The target is a YdhG-like domain-containing protein from Sinomonas.

Target sequence: MGSIEYGLGFTLDAIDDVELRQVQGAVLERLLDGKPMWLAAGQEGKGLTLFLNPSSQLVFKYSSAPIPDVDQRRVDVYRALIAKFGGIFINHGVVPDEDAMVDAVSEDLGTGGRAGDEGR

Starting minibinder: SPPIKELIFGVLKIEMGYISKEQQREFARKFREMKERLKKRKSASFEFQGYKVEVIKRGDEVEFVIYDKNGKEVLREKRKR

Here is the predicted structure of the unmutated complex.
């Protein structure tokens, strides 16, 4: 599990390292572009929102080395959410199983665009 | 282009503020079932935690829409096939 340190003495912990890597990529890209964003996090029944800008002091801490690889497709999701909504929501304290959800759907919808096609 | 299933799920996380492991499995199942219906239809939809996710095939494009609990559109996204 990884963490994000924000400012002096605040830590958002219990973040999946693979998810944290993708969040780091999208957050840094946004902030290096000179733009602000919000970052919301929550557990069941509890939540918080951080306001981030290019001057924010952030440390992305991982539970081991080497840090996980960038999955550009996942970073692209966070980038799109930041662009449309100004920020993103992450679950902390829960390890998401999102890998099983990602690739097959986009491929199927792209190839299955024929209306009313049966028996294929 | 970002993967549409993860984009939709990310929007739902923003709207709901938290999605449990059980709810994630529910979303994945419903999305898969909707995809199966789309093999035979121009459009399909499902409800997830009071939100409606709709997919519409329009010529060489596919359109994705999310409606909130009051029927208000919170996402509309187009992709080419």
């Amino acid at each position: 599990m990884g963490s994000i340190e924000y400012g002096l003495g605040f830590t958002l912990d219990a973040i999946d390292d693979v998810e944290l890597r993708q969040v780091q990529g999208a957050v840094l890209e946004r902030l290096l572009d000179g733009k602000p964003m919000w970052l919301a996090a929550g557990q069941e029944g509890k939540g918080l929102t951080l306001f981030l800008n290019p001057s924010s002091q952030l440390v992305f801490k991982y539970s081991s080395a080497p840090i996980p690889d960038v999955d550009q497709r996942r970073v692209d999701v966070y980038r799109a959410l930041i662009a449309k909504f100004g920020g993103i929501f992450i679950n902390h304290g829960v390890v998401p199983d999102e890998d099983a959800m990602v690739d097959a759907v986009s491929e199927d919808l792209g190839t299955g665009g024929r209306a009313g096609d049966e028996g294929r | 282009s970002p993967p549409i299933k993860e984009l939709i799920f990310g929007v739902l996380k923003i709207e709901m503020g938290y999605i449990s492991k059980e709810q994630q499995r529910e979303f994945a199942r419903k999305f898969r079932e909707m995809k199966e219906r789309l093999k035979k239809r121009k459009s399909a939809s499902f409800e997830f935690q009071g939100y409606k996710v709709e997919v519409i095939k329009r010529g060489d494009e596919v359109e994705f829409v999310i409606y909130d609990k009051n029927g208000k559109e919170v996402l509309r996204e187009k992709r080419k096939r």

None of these binders has been made or tested, so every structure and binding effect here is a prediction.

## Mutant 1

We begin with two binder substitutions, lysine 40 to tyrosine in helix 2 and phenylalanine 64 to tyrosine in strand 3. Neither original residue keeps hold of the target. The pair is expected to help, and becomes the current lead. The binder repositions: its Tyr64 and Lys35 meet target Leu109, Lys35 leaves Asp108, and its Arg25 reaches target Asp97. Tyr40 finds no lasting partner. Covering the hydrophobic Leu109 may explain the gain.

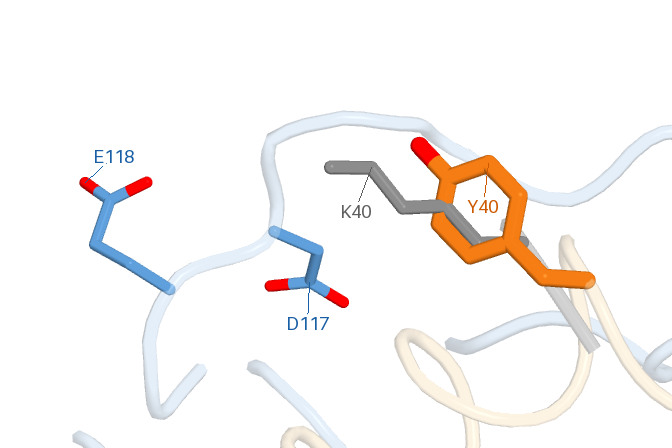
Lysine 40 to tyrosine near target Asp117 and Glu118, with the old side chain gray, the new one orange and target residues blue. Throughout, dashed lines are the polar contacts of just the one model drawn; the discussion ignores those that don't recur across predictions.

## Mutant 2

Next come valine 11 to methionine and arginine 32 to methionine. In helix 1, Val11 rests against target Phe85, while Arg32, in helix 2, has no regular partner. This is expected to hurt badly. Met11 keeps Phe85 and Met32 finds target Met101, but the binder moves, losing contacts with Val94 and Asp97 and its Ile19 backbone hydrogen bond to Asn91. Perhaps the longer residue at 11 pushes it away.

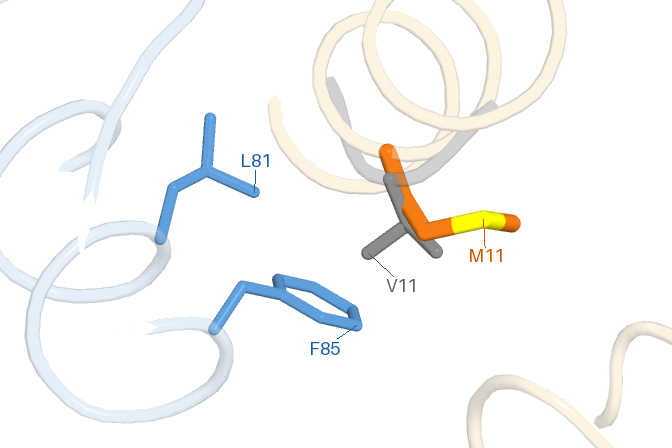
Valine 11 to methionine, with target Leu81 and Phe85.

## Mutant 3

Now take tyrosine 18 to arginine and leucine 38 to alanine. The loop residue Tyr18 touches target Gln43, Glu44, Asn91 and Val94, and Leu38, in helix 2, touches Leu109. We expect these to hurt severely. The binder cannot be placed reliably, plausibly because both an aromatic ring and a hydrophobic contact are gone.

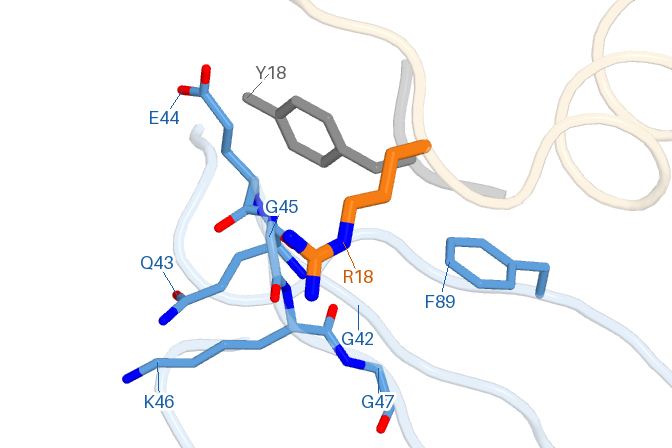
Tyrosine 18 to arginine, overlaid on the earlier pose beside target Gln43, Glu44 and Phe89.

## Mutant 4

Here we change proline 3 to serine and lysine 5 to alanine. Pro3, just before helix 1, lies against target Arg73 and Val77, and Lys5 forms a salt bridge with Asp103. The changes are expected to hurt. Ser3 now meets target Val105 and Ala5 meets Ala104. These and other new contacts apparently cannot replace the proline's packing and the charge pair.

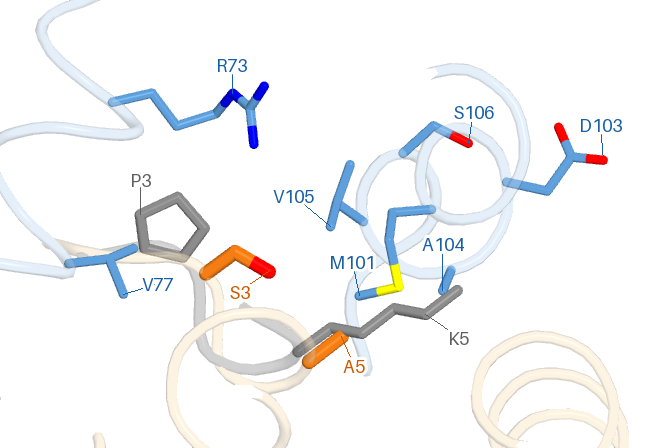
Proline 3 to serine and lysine 5 to alanine, with target Arg73, Val77, Asp103, Ala104 and Val105.

## Mutant 5

This mutant combines valine 11 to isoleucine, at target Phe85, with glutamine 24 to methionine, where helix 2 grazes Asn91, Asp97 and Ala100. Expect it to hurt a great deal. The binder shifts, with Ile11 still on Phe85 and Met24 brushing only Asn91. Extra bulk at 11 is again a suspect, as is losing a polar group at 24.

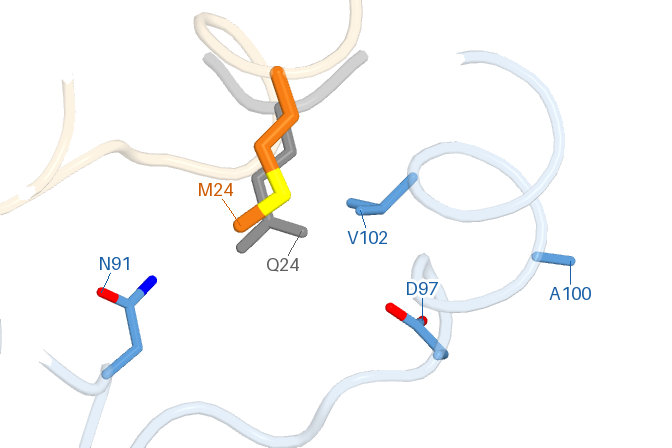
Glutamine 24 to methionine, with target Asn91, Asp97 and Ala100.

## Mutant 6

Consider proline 3 to glutamate with arginine 32 to threonine. Pro3 contacts target Arg73 and Val77, and Arg32 has no stable contact. Together they are expected to hurt considerably. Glu3 retains only Arg73, and as the binder moves, its Pro2 leaves Asp76 and Val77 and its Ile14 leaves Leu81. The rigid proline may help seat this end.

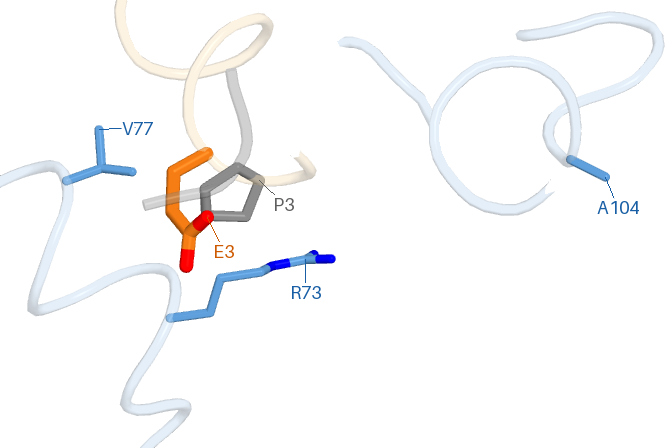
Proline 3 to glutamate, with target Arg73 and Val77.

## Mutant 7

We pair arginine 32 to threonine, at that unengaged position, with lysine 13 to arginine, where helix 1 leans on target Phe89. The pairing is expected to hurt markedly. Arg13 keeps Phe89, but the shifted binder gains target Met101 while losing contacts with Val94, Asp97 and Leu109. Arg32 may matter in a way its contacts do not reveal.

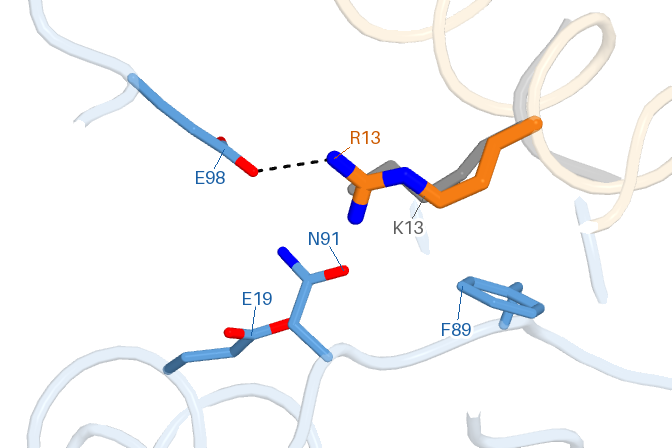
Lysine 13 to arginine, with target Glu19, Phe89 and Asn91.

## Mutant 8

Turn to isoleucine 14 to leucine and leucine 38 to phenylalanine. Ile14, in helix 1, nestles among target Trp38, Leu81, Phe85 and Ile88, and binder Leu38 touches Leu109. These substitutions are expected to hurt. The binder resettles, Leu14 trades Leu81 for Phe89, and Phe38 loses Leu109. Shape probably matters here as well as hydrophobicity.

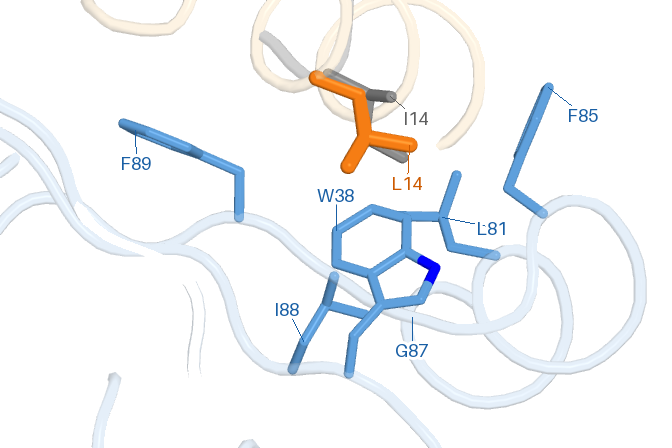
Isoleucine 14 to leucine, with target Trp38, Leu81, Phe85, Ile88 and Phe89.

## Mutant 9

The substitutions are lysine 21 to valine, where helix 2 meets target Val94, and tyrosine 64 to methionine, at Leu109. We expect them to hurt substantially. Val21 only skims Val94 and Val95, and Met64 disengages. The binder moves and picks up contacts elsewhere, which seemingly do not make up for those it weakens.

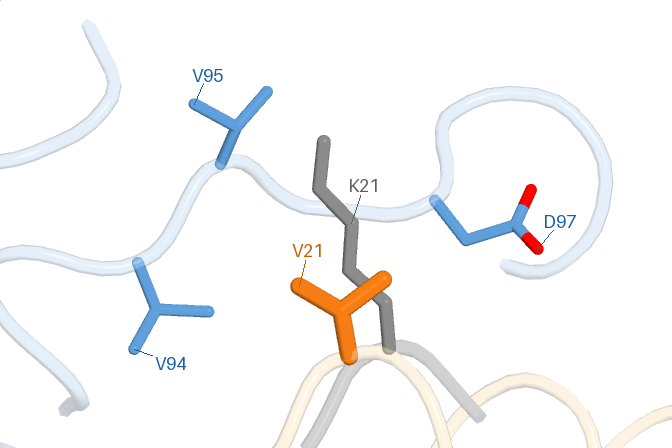
Lysine 21 to valine, with target Val94, Val95 and Asp97.

## Mutant 10

Now we try lysine 39 to glutamate and valine 74 to phenylalanine. Lys39, in helix 2, has no persistent partner, and Val74, in strand 4, brushes target Phe85. The mutant is expected to hurt binding. Neither new residue engages, although binder Lys21 reaches Asp97 after a shift. Placing another acid against this acidic target might be unfavorable, but the contacts leave the cause unclear.

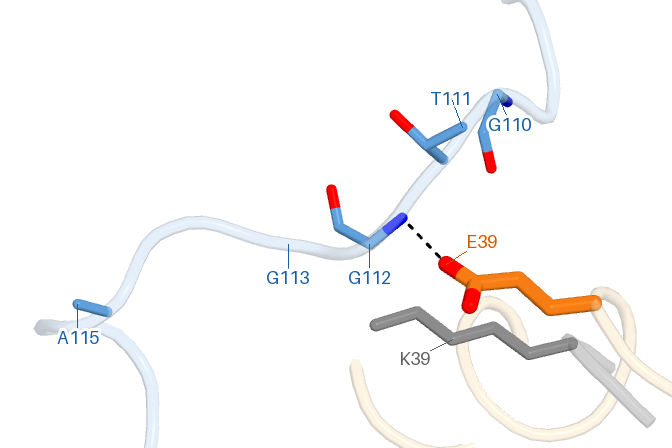
Lysine 39 to glutamate, near target Gly110, Thr111 and Ala115.

## Mutant 11

Take lysine 5 to aspartate and arginine 32 to glutamine. Lys5 pairs with target Asp103, while Arg32 lacks a fixed partner. This combination is expected to hurt heavily. Neither replacement holds the target, and the displaced binder loses contacts with Asp97 and Leu109. Repulsion between binder Asp5 and target Asp103 is a likely contributor.

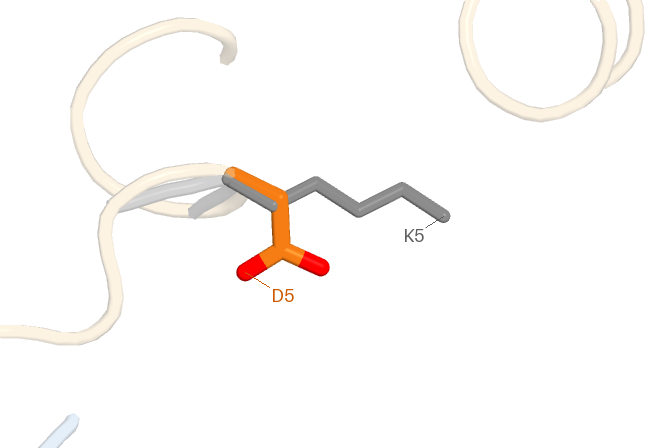
Lysine 5 to aspartate, with the old binder overlaid on the new pose and no target residue near enough to draw.

## Mutant 12

Next are glycine 17 to phenylalanine, in a loop grazing target Phe89 and Asn91, and tyrosine 64 to isoleucine, at Leu109. They are expected to hurt greatly. Phe17 settles against Phe89, but the binder moves and Ile64 loses Leu109. The loop may need glycine's flexibility, or position 64 its ring.

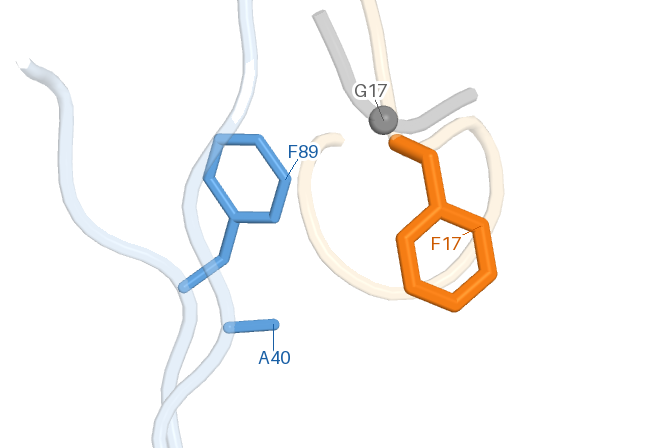
Glycine 17 to phenylalanine, with target Ala40 and Phe89.

## Mutant 13

Here we have valine 11 to alanine, at target Phe85, and lysine 35 to methionine, where helix 2 touches Leu109. We expect this to help, and it replaces the current lead, keeping both earlier tyrosines. Both new residues retain their partners, and a shift brings binder Val74 and Leu75 against Phe85. The smaller alanine may let strand 4 approach, while methionine offers Leu109 an uncharged, hydrophobic neighbor. Their separate effects are unknown.

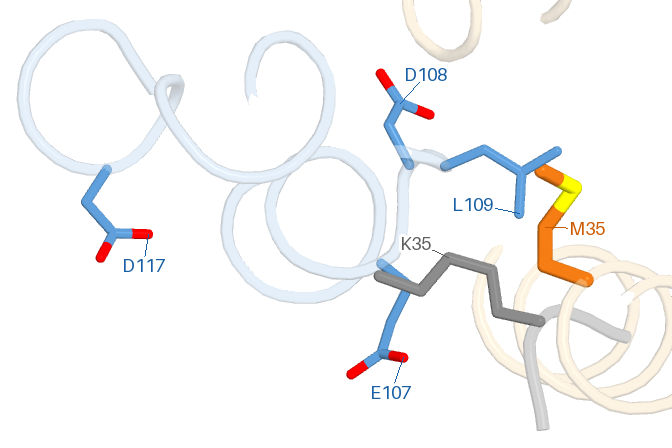
Lysine 35 to methionine, with target Glu107, Asp108 and Leu109.

## Mutant 14

On that background, we make phenylalanine 31 to leucine and glutamate 77 to glutamine. Phe31, in helix 2, has no consistent target contact, and Glu77, in strand 4, forms a salt bridge with target Lys84. The pair is expected to hurt sharply. No dependable binding arrangement emerges. Glutamine removes the charge pair, and leucine might disturb the binder's own packing.

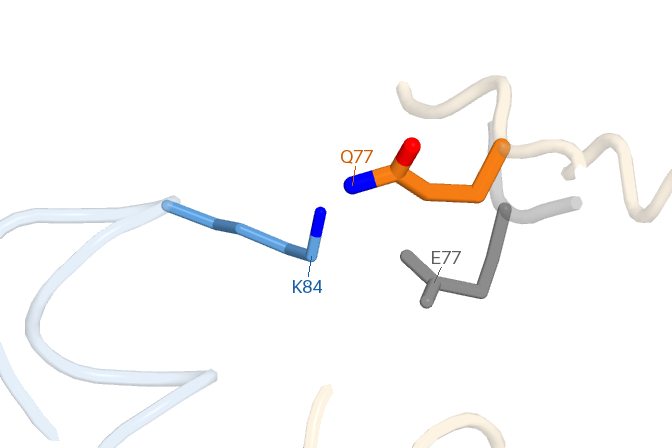
Glutamate 77 to glutamine, overlaid on the earlier pose beside target Lys84.

## Mutant 15

Consider glutamine 24 to lysine and arginine 32 to tyrosine. Gln24 lightly touches target Asn91, Asp97 and Ala100, and Arg32 now skims Asp103. These are expected to hurt badly. The binder's placement becomes uncertain. Such faint contacts explain little, though Arg32 may supply useful positive charge.

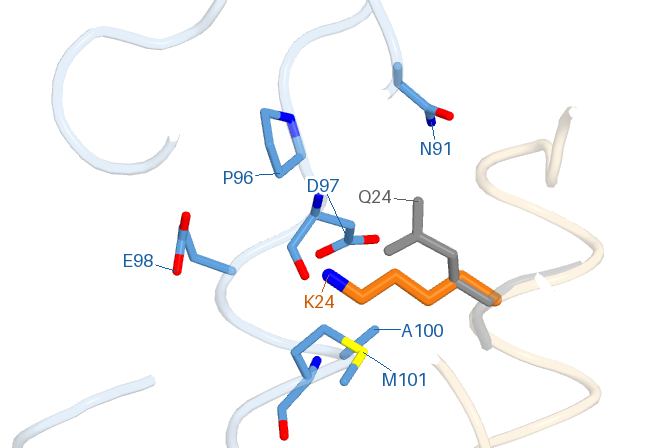
Glutamine 24 to lysine, overlaid on the earlier pose near target Asn91, Asp97 and Ala100.

## Mutant 16

We move to lysine 21 to isoleucine and phenylalanine 31 to tyrosine. Lys21 grazes target Val95 and Asp97, and Phe31 stays off the target. The changes are expected to make little difference, so the current lead stands. Ile21 rests against Val94 and Asp97, and Tyr31 remains unengaged. The added packing may simply offset the lost charge.

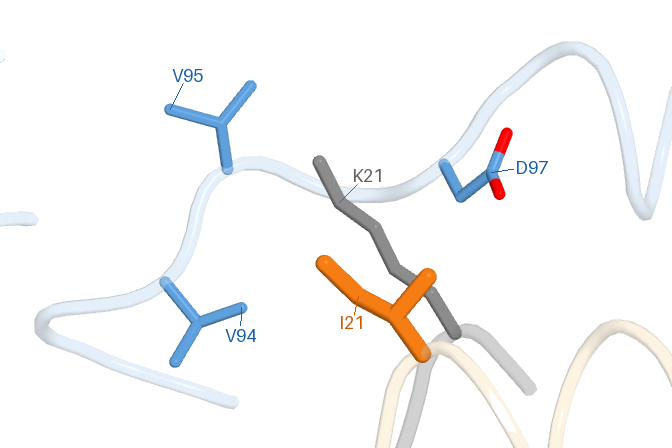
Lysine 21 to isoleucine, with target Val94, Val95 and Asp97.

## Mutant 17

This mutant carries tyrosine 18 to methionine and methionine 35 to glutamine. Tyr18 spans target Gln43, Glu44, Asn91 and Val94, and Met35 covers Leu109. Expect it to hurt. In the shifted complex, Met18 reaches only Gly42 and Gln43, Gln35 lets go, and binder Ile19 loses its hydrogen bond to Asn91. The broad ring probably anchors the loop, and a polar amide likely suits Leu109 poorly.

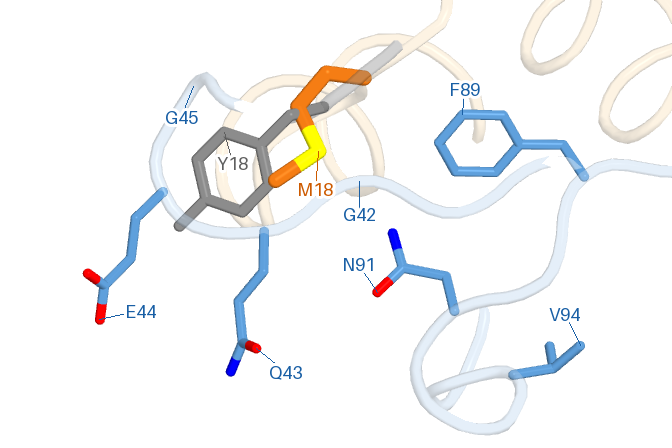
Tyrosine 18 to methionine, with target Gly42, Gln43, Glu44, Asn91 and Val94.

## Mutant 18

Now come lysine 5 to leucine and lysine 13 to methionine. Lys5 hydrogen-bonds to the backbone of target Asp103 and touches Ala104 and Val105, while Lys13 lies along Phe89. We expect these to hurt severely. The binder finds no convincing position. Losing a hydrogen bond donor and two positive charges could account for that.

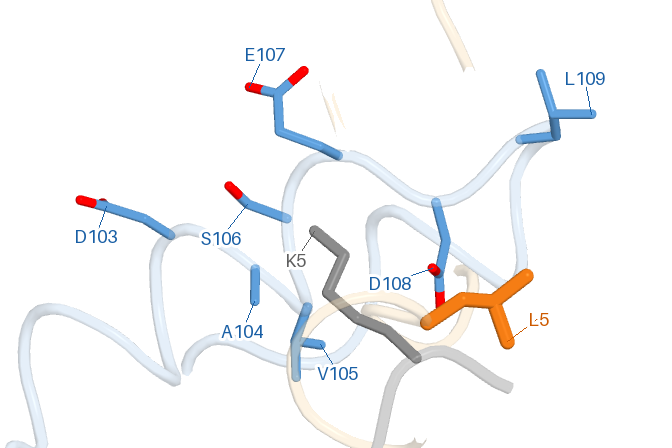
Lysine 5 to leucine, overlaid on the earlier pose beside target Asp103, Ala104 and Val105.

## Mutant 19

Take alanine 11 to valine, at target Phe85, and isoleucine 14 to arginine, amid Trp38, Leu81, Phe85 and Ile88. This is expected to hurt greatly. No trustworthy complex results. Valine was accommodated in earlier leads, so forcing arginine's charge into a hydrophobic patch seems the likelier cause.

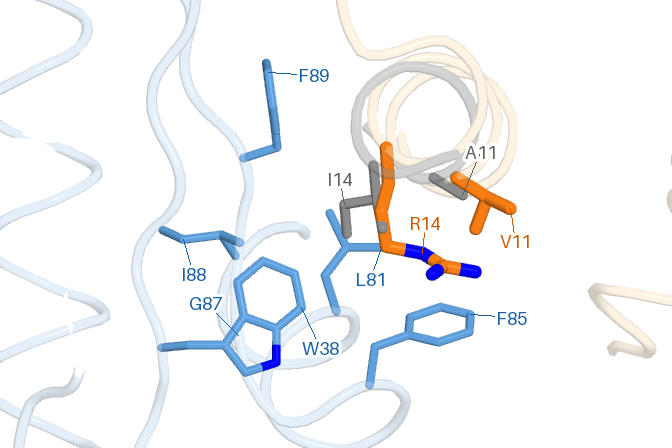
Alanine 11 to valine and isoleucine 14 to arginine, with target Trp38, Leu81, Phe85 and Ile88.

## The overall best design

Mutant 13 is the best, with a confidently modelled interface and far better predicted binding than the start. It carries valine 11 to alanine, lysine 35 to methionine, lysine 40 to tyrosine and phenylalanine 64 to tyrosine.

Final sequence: SPPIKELIFGALKIEMGYISKEQQREFARKFREMMERLKYRKSASFEFQGYKVEVIKRGDEVEYVIYDKNGKEVLREKRKR

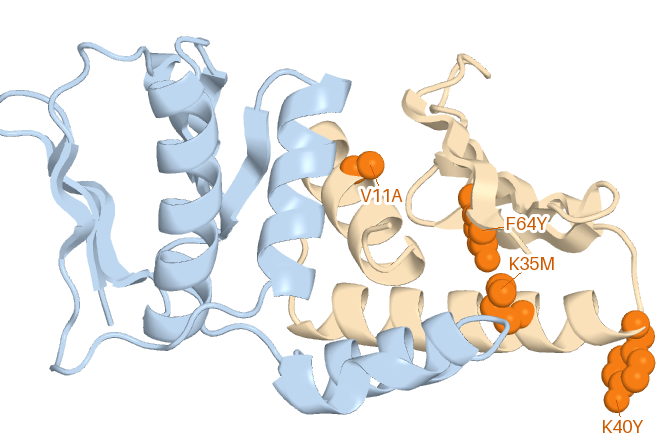
The whole final complex, with the target pale blue, the binder pale orange and side chains that differ from the start as orange spheres.

## What this target wants

Because substitutions came in pairs, preferences at single positions are inferences. The predictions favor a hydrophobic center, with binder Ile14 among target Trp38, Leu81, Phe85 and Ile88, and binder Leu7 against Leu81. A small residue at 11 appears to leave room for binder Val74 and Leu75 at Phe85.

Around that center, they favor binder prolines 2 and 3 against target Val77, an aromatic Tyr18 beside the Ile19 backbone bond to target Asn91, and a hydrophobic residue at 35 against target Leu109. Tyr64 is worth keeping, although in the final model binder Val62 touches Leu109 instead. The favored charged residues are binder Lys5 near target Asp103, Lys13 along Phe89, Arg25 paired with Asp97, and Glu77 paired with Lys84.

The predictions argue against bulk at 11, charge at 14, removing the ring at 18, and giving up the lysines at 5 and 13. They also caution against replacing Arg32: it hardly meets the target, yet every mutant lacking it is expected to hurt badly.